Researcher: How does an antibody grip a site that mixes charged side chains, exposed loop backbone and nonpolar patches? The target is the UPF0235 protein KBB96_19060 from Verrucomicrobiae: MKLVVLAVPNASRSEISGWEDDPRAGRVLRVRIAAPPVEGKANAALRDFLAKSLGLSKAAVVLEKGDGSRVKTFRIPDGTALP

The starting antibody Fv is: VH: QVQLQESGPGLVKPSETLSLTCTVSGGSIKADILYWGWIRQPPGKGLEWIGSIKYGGSPTYNPSLKSRVTISVDTSKNQFSLKMNSMTAADTAVYYCARLDDDGMGANSDRSILLFDYWGQGTLVTVSS VL: QSALTQPPSVSGAPGQRVAISCTGSSANSGGGYDIHWYQQLPRTAPKLLIYGNSDRASGVPDRFSGSQSGTSASLVITGLQPEDEADYFCQSSDSKTRYSVFGTGTKVTVL

Computed backbone of the complex, before any changes:
């Protein structure tokens, strides 16, 4: 299944902020990440945080689209419980 | 949902100061990666970026307008505003407020990518005696 | 700040393909800037259409596509529809200076 995330880097703490409508991607899960948006640090922190928050292995959270963008599309196992 | 609404006078006399306010609803003006901007469009013509401001930061202005423009934020009202001095007939335009999103996040991220993701409906300002 | 030049107008019959170029300095073509596109329907505010050179915004039909090569970006509309009659603007920004520049604009006319 696909999960579309709007990432907010440089946050004071990592947290899921909730669902919202985004002009670029429509319905997105807003996720704040306590990592800078450089050298892949925020991307790695985001994947790790999502895996932990969703009860998934890191390998089960696959970034499909948005490597350079704050709008990220992940593939996760079907039936994953979402917040 | 985020919404932006311009307010201010539709008519300004030559040499006077235009003052416009943009009210942001459905979101906070204090967001760290967002910028708040003003754009204008003379009737039948193209878009001209006027300037942008980030909460807690200094404004950035179009160099061609910099000497006459001030952009500021009022966090208590969740608003940002535009003042433009010394108005002339050439400044007659629709004025838009907009939200700019800094979209850059990745391995090669020494660049940042600002785009205009929400726009107000626009307000016509006519400069006439 | 770089200038972005677009043709003033393009036209096509329904079902046809039109292309809009956006040409600027070398900074537009891979010096670290993405090109975004906006559609402005008559008497409305601009709306984000394409971001990051090629990504369609939410609700944008797949007949709209964007690309970048060299010093130029392009917006292509295939299967042209009457509702596509609008003004189209490209845009780039530099987040270090925070300067933004819009293209000169292109009117698309559906014949």
């Amino acid at each position: 299944m696909k999960l579309v995330v709007l990432a907010v880097p440089n946050a004071s703490r990592s947290e899921i902020s909730g669902w919202e409508d985004d002009p670029r991607a429509g319905r997105v899960l807003r996720v704040r990440i306590a990592a800078p948006p450089v050298e892949g640090k925020a991307n790695a922190a985001l994947r790790d945080f999502l895996a932990k928050s969703l009860g998934l292995s890191k390998a089960a959270v696959v970034l499909e689209k948005g490597d350079g963008s704050r709008v990220k599309t992940f593939r996760i196992p079907d039936g994953t419980a979402l917040p | 949902q985020v919404q932006l609404q311009e307010s201010g006078p539709g008519l300004v006399k030559p040499s006077e100061t235009l003052s416009l306010t943009c009210t942001v609803s459905g979101g906070s003006i204090k967001a760290d990666i967002l910028y708040w901007g003003w754009i204008r469009q003379p009737p039948g013509k193209g878009l001209e970026w006027i300037g942008s401001i980030k909460y807690g930061g200094s404004p950035t202005y179009n160099p061609s307008l910099k000497s006459r423009v001030t952009i500021s934020v009022d966090t208590s009202k969740n608003q940002f505003s535009l003042k433009m001095n010394s108005m002339t007939a050439a400044d007659t335009a629709v004025y838009y407020c907009a939200r700019l999103d800094d979209d850059g996040m990745g391995a090669n991220s020494d660049r940042s990518i600002l785009l205009f993701d929400y726009w107000g409906q626009g307000t016509l300002v006519t400069v006439s005696s | 700040q770089s200038a972005l030049t677009q043709p003033p107008s393009v036209s096509g019959a329904p079902g046809q393909r039109v292309a809009i170029s956006c040409t600027g300095s070398s900074a537009n073509s891979g010096g670290g800037y993405d090109i975004h596109w906006y559609q402005q329907l008559p008497r409305t505010a601009p709306k984000l259409l394409i971001y990051g050179n090629s990504d369609r915004a939410s609700g944008v039909p797949d007949r709209f596509s964007g690309s970048q090569s060299g010093t130029s970006a392009s917006l292509v509309i295939t299967g042209l529809q009457p509702e596509d009659e609008a003004d189209y603007f490209c845009q780039s920004s530099d987040s270090k200076t925070r300067y933004s520049v819009f293209g000169t604009g292109t009117k698309v006319t559906v014949l």

Modeller: It has to pair charges and hydrogen bonds while fitting the surface. Every structure and binding effect here is computed, not measured. Numbering is sequential along each chain; H: marks the heavy chain, L: the light, and target residues have no prefix. The parent is the best design so far.

Researcher: What do H:p.Asp32Gln in CDR-H1 and H:p.Ala107Ser in CDR-H3 do together?

Modeller: Predicted affinity is about the same, so the parent stays. Neither residue at H:32 holds a steady contact. H:Ser107 only brushes Glu39, Gly40 and Asn43, as alanine does, and now Asp67 too. L:Asp55 settles against Lys65 without evident benefit.

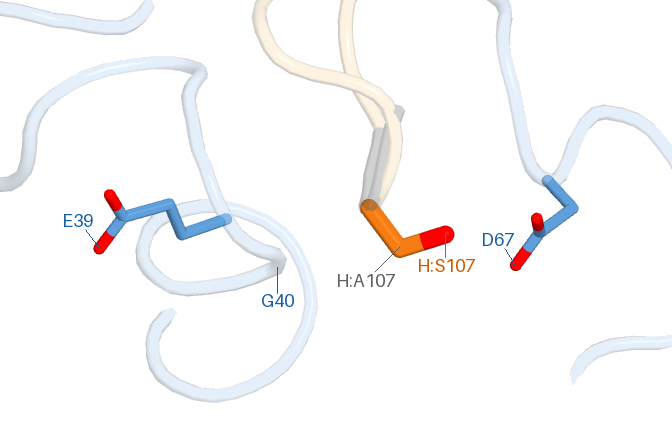
H:p.Ala107Ser near Glu39, Gly40 and Asp67, with the old side chain gray, the new one orange and target residues blue. Each close-up shows one of several predicted models, with close polar atoms joined by dashes; the text goes by what most predictions agree on, which may be fewer bonds.

Researcher: And H:p.Met105Asp with H:p.Gly106Tyr, both in CDR-H3?

Modeller: This variant has lower predicted affinity and no reliable placement on the target. In the parent, H:Met105 nestles among Ala7, Pro9, Pro37, Ala42, Leu46, Arg70 and Lys72, while H:Gly106 bonds to the Gly40 backbone. Burying a carboxylate or crowding the loop with a ring could each be costly.

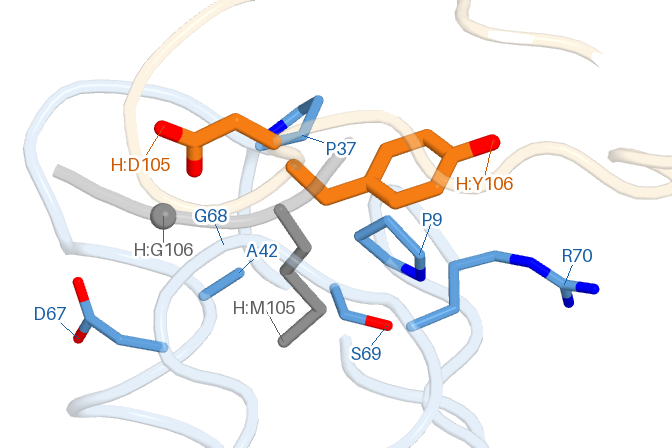
H:p.Met105Asp and H:p.Gly106Tyr with Pro9, Pro37, Ala42 and Asp67 through Arg70.

Researcher: What about H:p.Asp103Glu in CDR-H3 with L:p.Ser58Asp in CDR-L2?

Modeller: Predicted affinity is lower, and the pose is uncertain. The parent's H:Asp103 forms a salt bridge with Arg24 and hydrogen bonds with Ser69 and the Arg70 backbone. L:Ser58 bonds backbone to backbone with Pro23 and Arg24. Either change might disturb that arrangement.

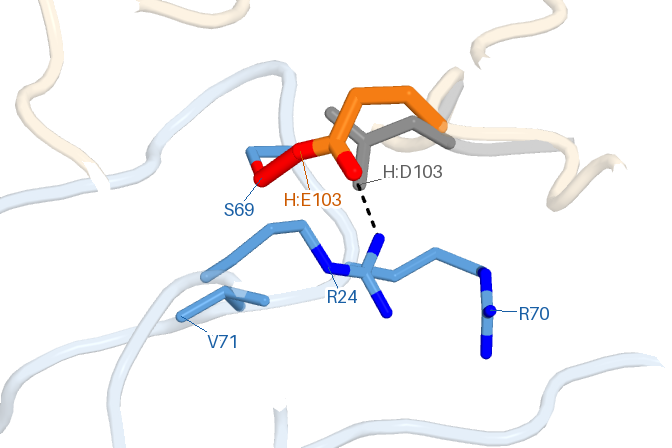
H:p.Asp103Glu with Arg24, Ser69, Arg70 and Val71.

Researcher: How does H:p.Ile33Leu in CDR-H1 fare with H:p.Asp101Gly in CDR-H3?

Modeller: The pair lowers predicted affinity, leaving no trustworthy pose. In the parent, H:Ile33 leans on Arg70, and H:Asp101 pairs with Arg24 and Arg70 despite sitting near the like-charged Asp22. Losing that carboxylate is a plausible cause, though the leucine may contribute.

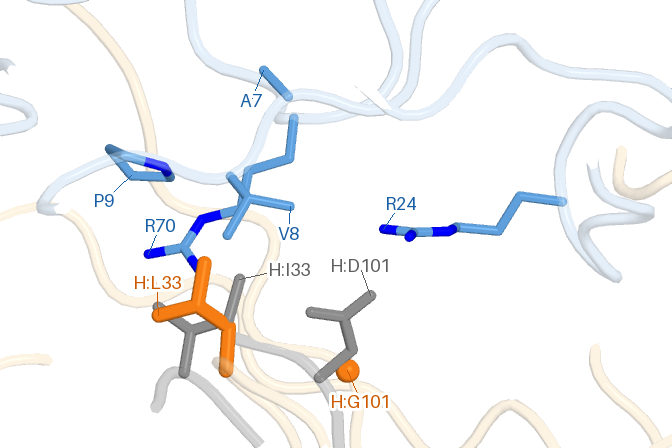
H:p.Ile33Leu and H:p.Asp101Gly with Ala7, Val8, Pro9, Arg24 and Arg70.

Researcher: Suppose the variant carries H:p.Asp103Gly and H:p.Met105Ile.

Modeller: Predicted affinity is lower, with no dependable binding position. Glycine cannot supply the aspartate's salt bridge to Arg24, and branched isoleucine may fit poorly where flexible methionine reaches toward Leu46. Their effects cannot be separated here.

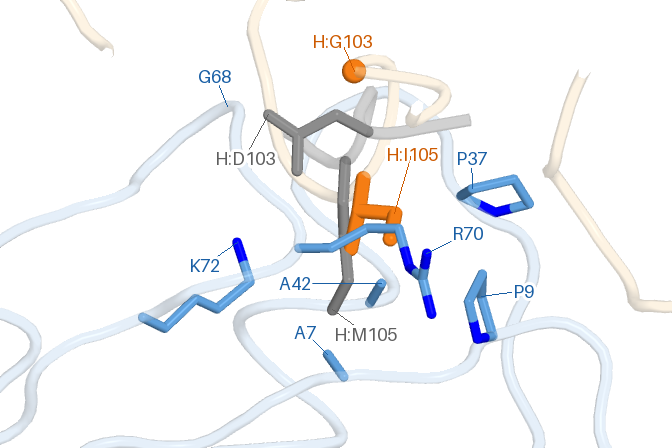
H:p.Asp103Gly and H:p.Met105Ile with Ala7, Pro9, Pro37, Ala42, Gly68, Arg70 and Lys72.

Researcher: What happens with H:p.Ala107His and the framework change L:p.Tyr51Trp?

Modeller: Predicted affinity is much higher, and this becomes the parent. L:Trp51 keeps tyrosine's contact with Arg24 and also reaches Val71, while H:His107 has no steady contact in place of alanine's glancing ones. The larger ring may cover arginine and valine better, but neither change can take sole credit.

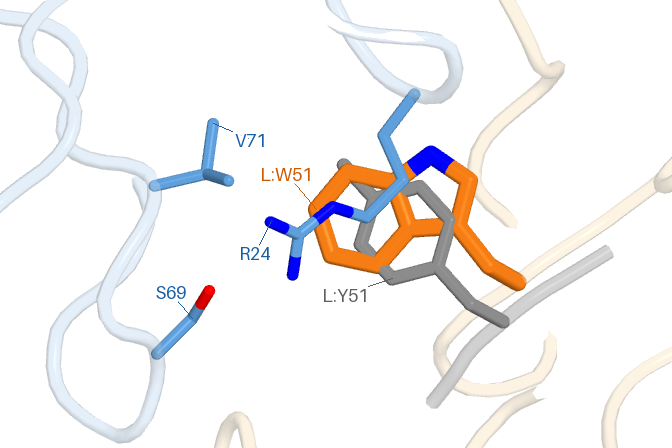
L:p.Tyr51Trp with Arg24, Ser69 and Val71.

Researcher: On that parent, what does H:p.Asp32Leu do?

Modeller: It gives lower predicted affinity. Neither side chain touches the target consistently, so the contacts do not explain the loss.

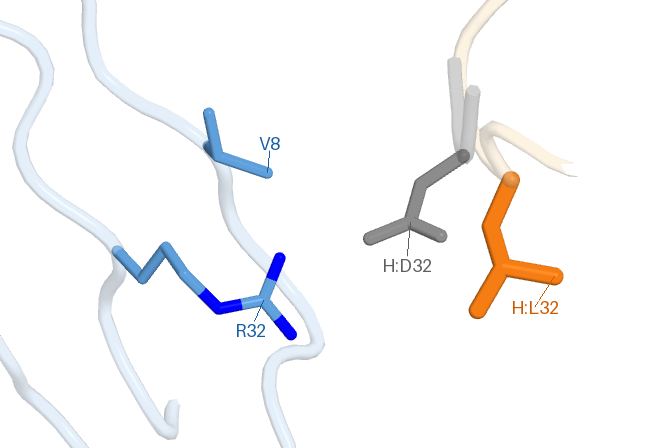
H:p.Asp32Leu with the target's Val8 and Arg32.

Researcher: And H:p.Asp103Ser?

Modeller: Predicted affinity is lower. Serine keeps the backbone pairing with Arg70, but the Arg24 salt bridge becomes an ordinary hydrogen bond. The Ser69 contacts and the side-chain bond to the Arg70 backbone disappear, suggesting that serine is too short and lacks the needed charge.

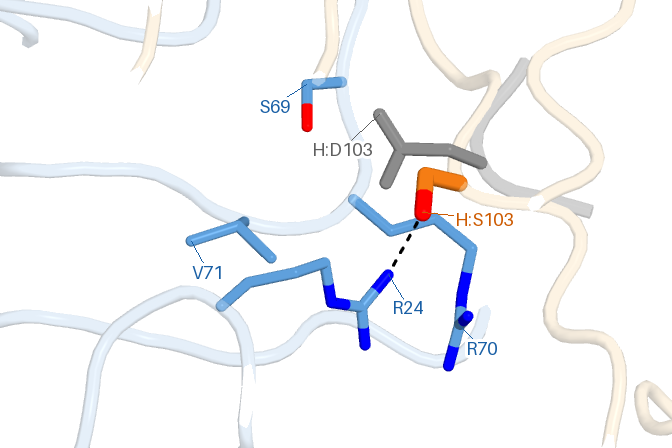
H:p.Asp103Ser with Arg24, Ser69, Arg70 and Val71.

Researcher: What about H:p.Asp103Glu alone?

Modeller: That also has lower predicted affinity. Glutamate retains the salt bridge and hydrogen bonds, rests against Arg24 instead of Ser69, and H:Gly106 gains a backbone bond to Glu39. The contacts offer no clear explanation; perhaps the longer chain costs more to hold in place. Charge alone seems insufficient.

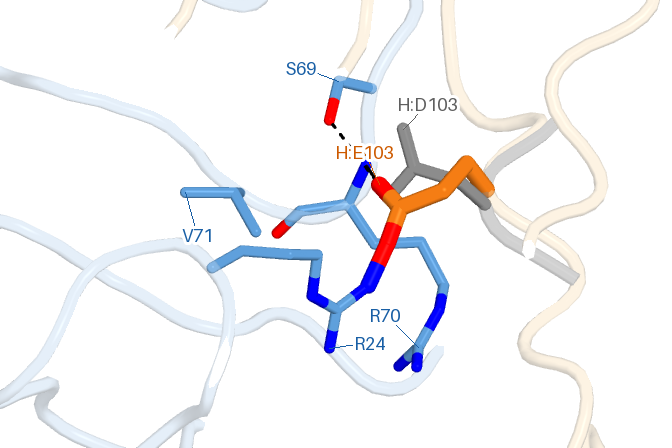
H:p.Asp103Glu with Arg24 and the Ser69 to Val71 stretch.

Researcher: How do H:p.Gly104Arg in CDR-H3 and L:p.Ser58Phe do?

Modeller: Together they give higher predicted affinity, and both enter the parent. Glycine grazes Gly68, and arginine only skims Pro37, Gly68 and Arg70. L:Phe58 preserves the backbone bonds to Pro23 and Arg24 while lying against Ala25 and Gly26. Covering those small residues with a ring may help, though the two changes are not separated.

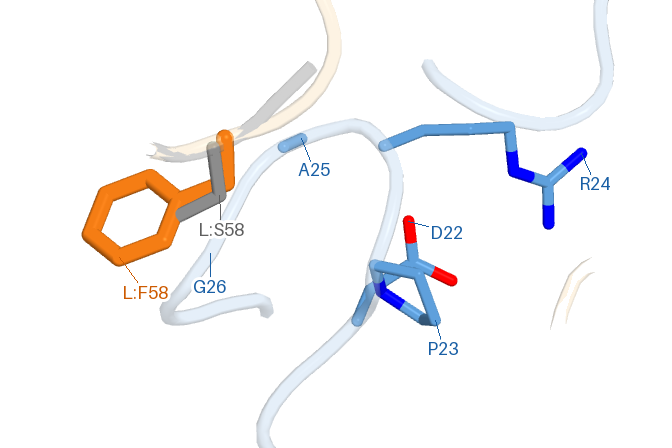
L:p.Ser58Phe with Asp22, Pro23, Arg24, Ala25 and Gly26.

Researcher: What if H:p.Arg104Tyr follows?

Modeller: Predicted affinity is higher, making this the parent. Tyrosine replaces arginine's fleeting contacts with a steady one on Gly68, where the absent side chain lets a flat ring approach the backbone. H:His107 and H:Asn108 gain backbone bonds to Glu39, and H:Ser109 rests against it, so the whole loop may be better seated.

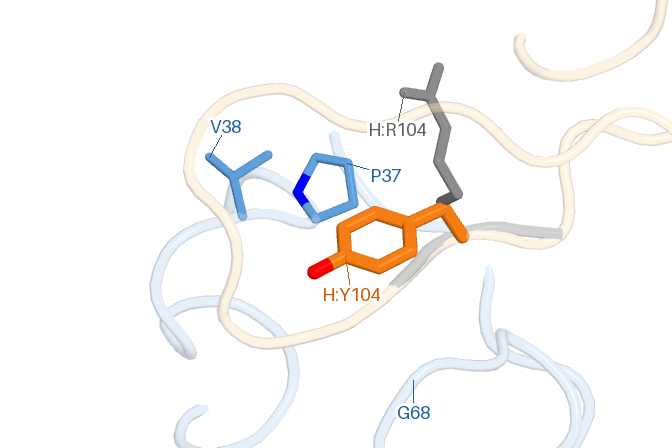
H:p.Arg104Tyr with Pro37, Val38 and Gly68.

Researcher: What does H:p.Met105His do?

Modeller: Predicted affinity is much lower. Histidine adds side-chain hydrogen bonds to Asn43, Lys72 and the Ser69 backbone, but loses Ala7 and Leu46. Backbone bonds also vanish from H:Asp103 to Arg70 and from H:Gly106 to Glu39 and Gly40. The new polar bonds apparently cannot repay a poorly filled pocket and a disturbed loop.

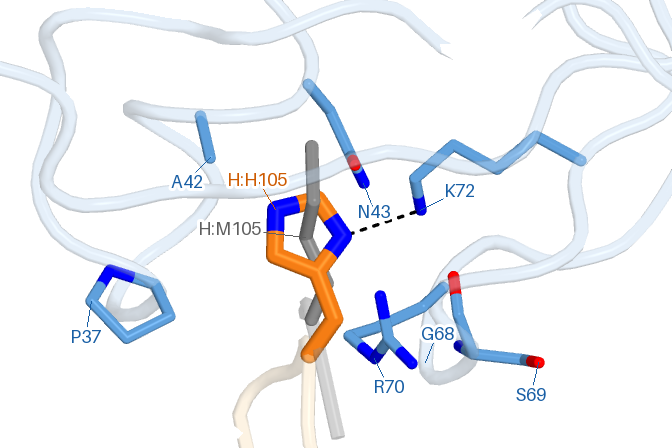
H:p.Met105His with Pro37, Ala42, Asn43, Gly68, Ser69, Arg70 and Lys72.

Researcher: And L:p.Trp51Glu?

Modeller: The variant's predicted affinity is far lower. Glutamate gains a salt bridge with Arg24 but loses tryptophan's contact with Val71. New contacts from L:Leu48 to Arg24 and L:Asp55 to Lys65 do not compensate. Arg24 already pairs with H:Asp101 and H:Asp103, so broad aromatic cover probably serves it better than another acid.

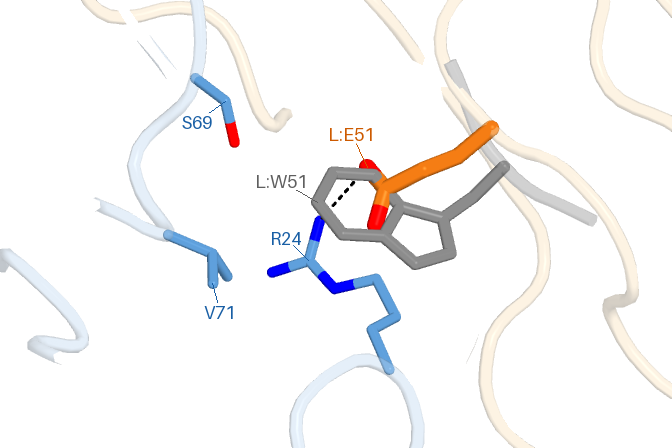
L:p.Trp51Glu with Arg24, Ser69 and Val71.

Researcher: What comes of H:p.Asp101Ser with H:p.Gly106His?

Modeller: Much lower predicted affinity. Serine hardly reaches Arg24, giving up the salt bridges to it and Arg70. Histidine rests on Glu39 but lacks glycine's backbone bonds to Pro37, Glu39 and Gly40. H:Met105 loses Pro37 and Ala42, and H:Asp103 its backbone pairing with Arg70, although H:Ile33 gains Leu6 and Val8 and H:Tyr104 bonds to Arg70. Either change could drive this rearrangement.

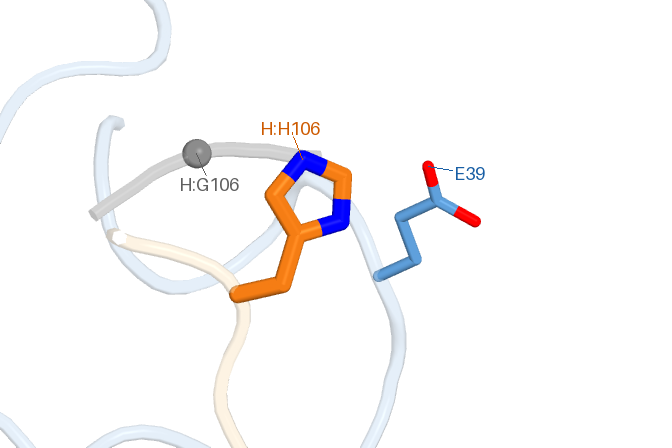
H:p.Gly106His near Glu39, with the old binder laid onto the new pose.

Researcher: What about H:p.Gly106Leu by itself?

Modeller: Predicted affinity is far lower. Leucine touches Gly68, but glycine's backbone bonds are gone. H:Met105 loses Leu46 and its backbone bond to Ser69, and H:Asp103 loses its backbone pairing with Arg70. A side chain here seems to push the loop out of position.

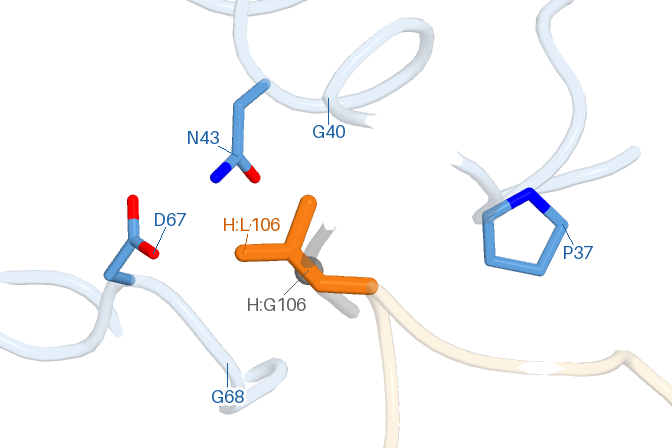
H:p.Gly106Leu with Pro37, Gly40, Asn43, Asp67 and Gly68.

Researcher: And H:p.Gly106Asn?

Modeller: It too leaves predicted affinity much lower. Asparagine makes only faint contacts with Pro37 through Gly40, Asp67 and Gly68. H:His107 picks up Pro37 and Val38, but H:Met105 loses Pro37 and Leu46, and H:Asp103 again loses its Arg70 backbone pairing. Polar and nonpolar replacements both suffer, which points to glycine's size or backbone freedom.

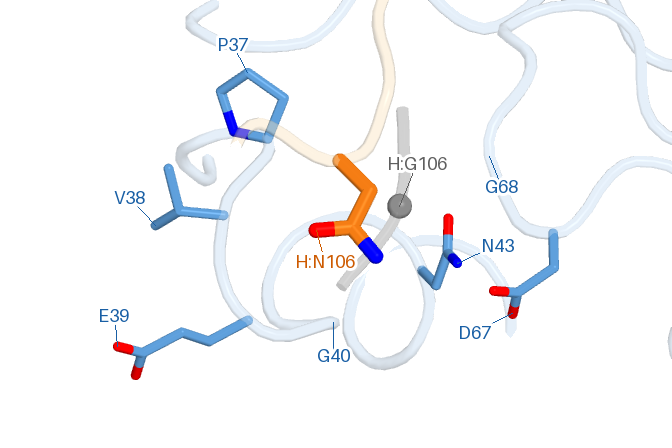
H:p.Gly106Asn with Pro37 through Gly40, Asn43, Asp67 and Gly68.

Researcher: Which design comes out best overall?

Modeller: The one carrying H:p.Gly104Tyr, H:p.Ala107His, L:p.Tyr51Trp and L:p.Ser58Phe relative to the start. Its predicted affinity is much higher, and its modelled interface is confident. In that complex H:His107 also bonds to Asp67, and H:Asp32 pairs with the target's Arg32.

The sequence is: VH: QVQLQESGPGLVKPSETLSLTCTVSGGSIKADILYWGWIRQPPGKGLEWIGSIKYGGSPTYNPSLKSRVTISVDTSKNQFSLKMNSMTAADTAVYYCARLDDDYMGHNSDRSILLFDYWGQGTLVTVSS VL: QSALTQPPSVSGAPGQRVAISCTGSSANSGGGYDIHWYQQLPRTAPKLLIWGNSDRAFGVPDRFSGSQSGTSASLVITGLQPEDEADYFCQSSDSKTRYSVFGTGTKVTVL

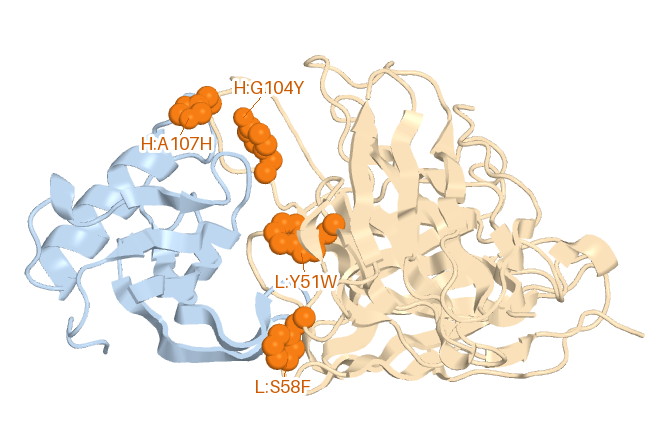
The whole final complex, with the target pale blue, the binder pale orange and side chains differing from the start as orange spheres.

Researcher: So what does this target want from a binder?

Modeller: The predictions favor a CDR-H3 with flexible, nonpolar methionine at H:105 in the pocket by Ala7 and Leu46, followed by glycine at H:106 against the Pro37 to Gly40 backbone. They favor aspartate at H:103 for Arg24 and Ser69, and probably at H:101 for Arg24 and Arg70, though that position never changes alone.

Around this core they favor aromatic rings: H:Tyr104 on Gly68 and L:Trp51 across Arg24 and Val71. L:Phe58 and H:His107 belong to the best design, but their individual contributions are unresolved.

The predictions argue against polar replacements at H:105, side chains at H:106, shortening or lengthening H:Asp103, leucine at H:32, and trading the L:51 ring for an acid. A new salt bridge or hydrogen bond appears to be a poor bargain when it costs nonpolar contact or the loop's backbone pairing.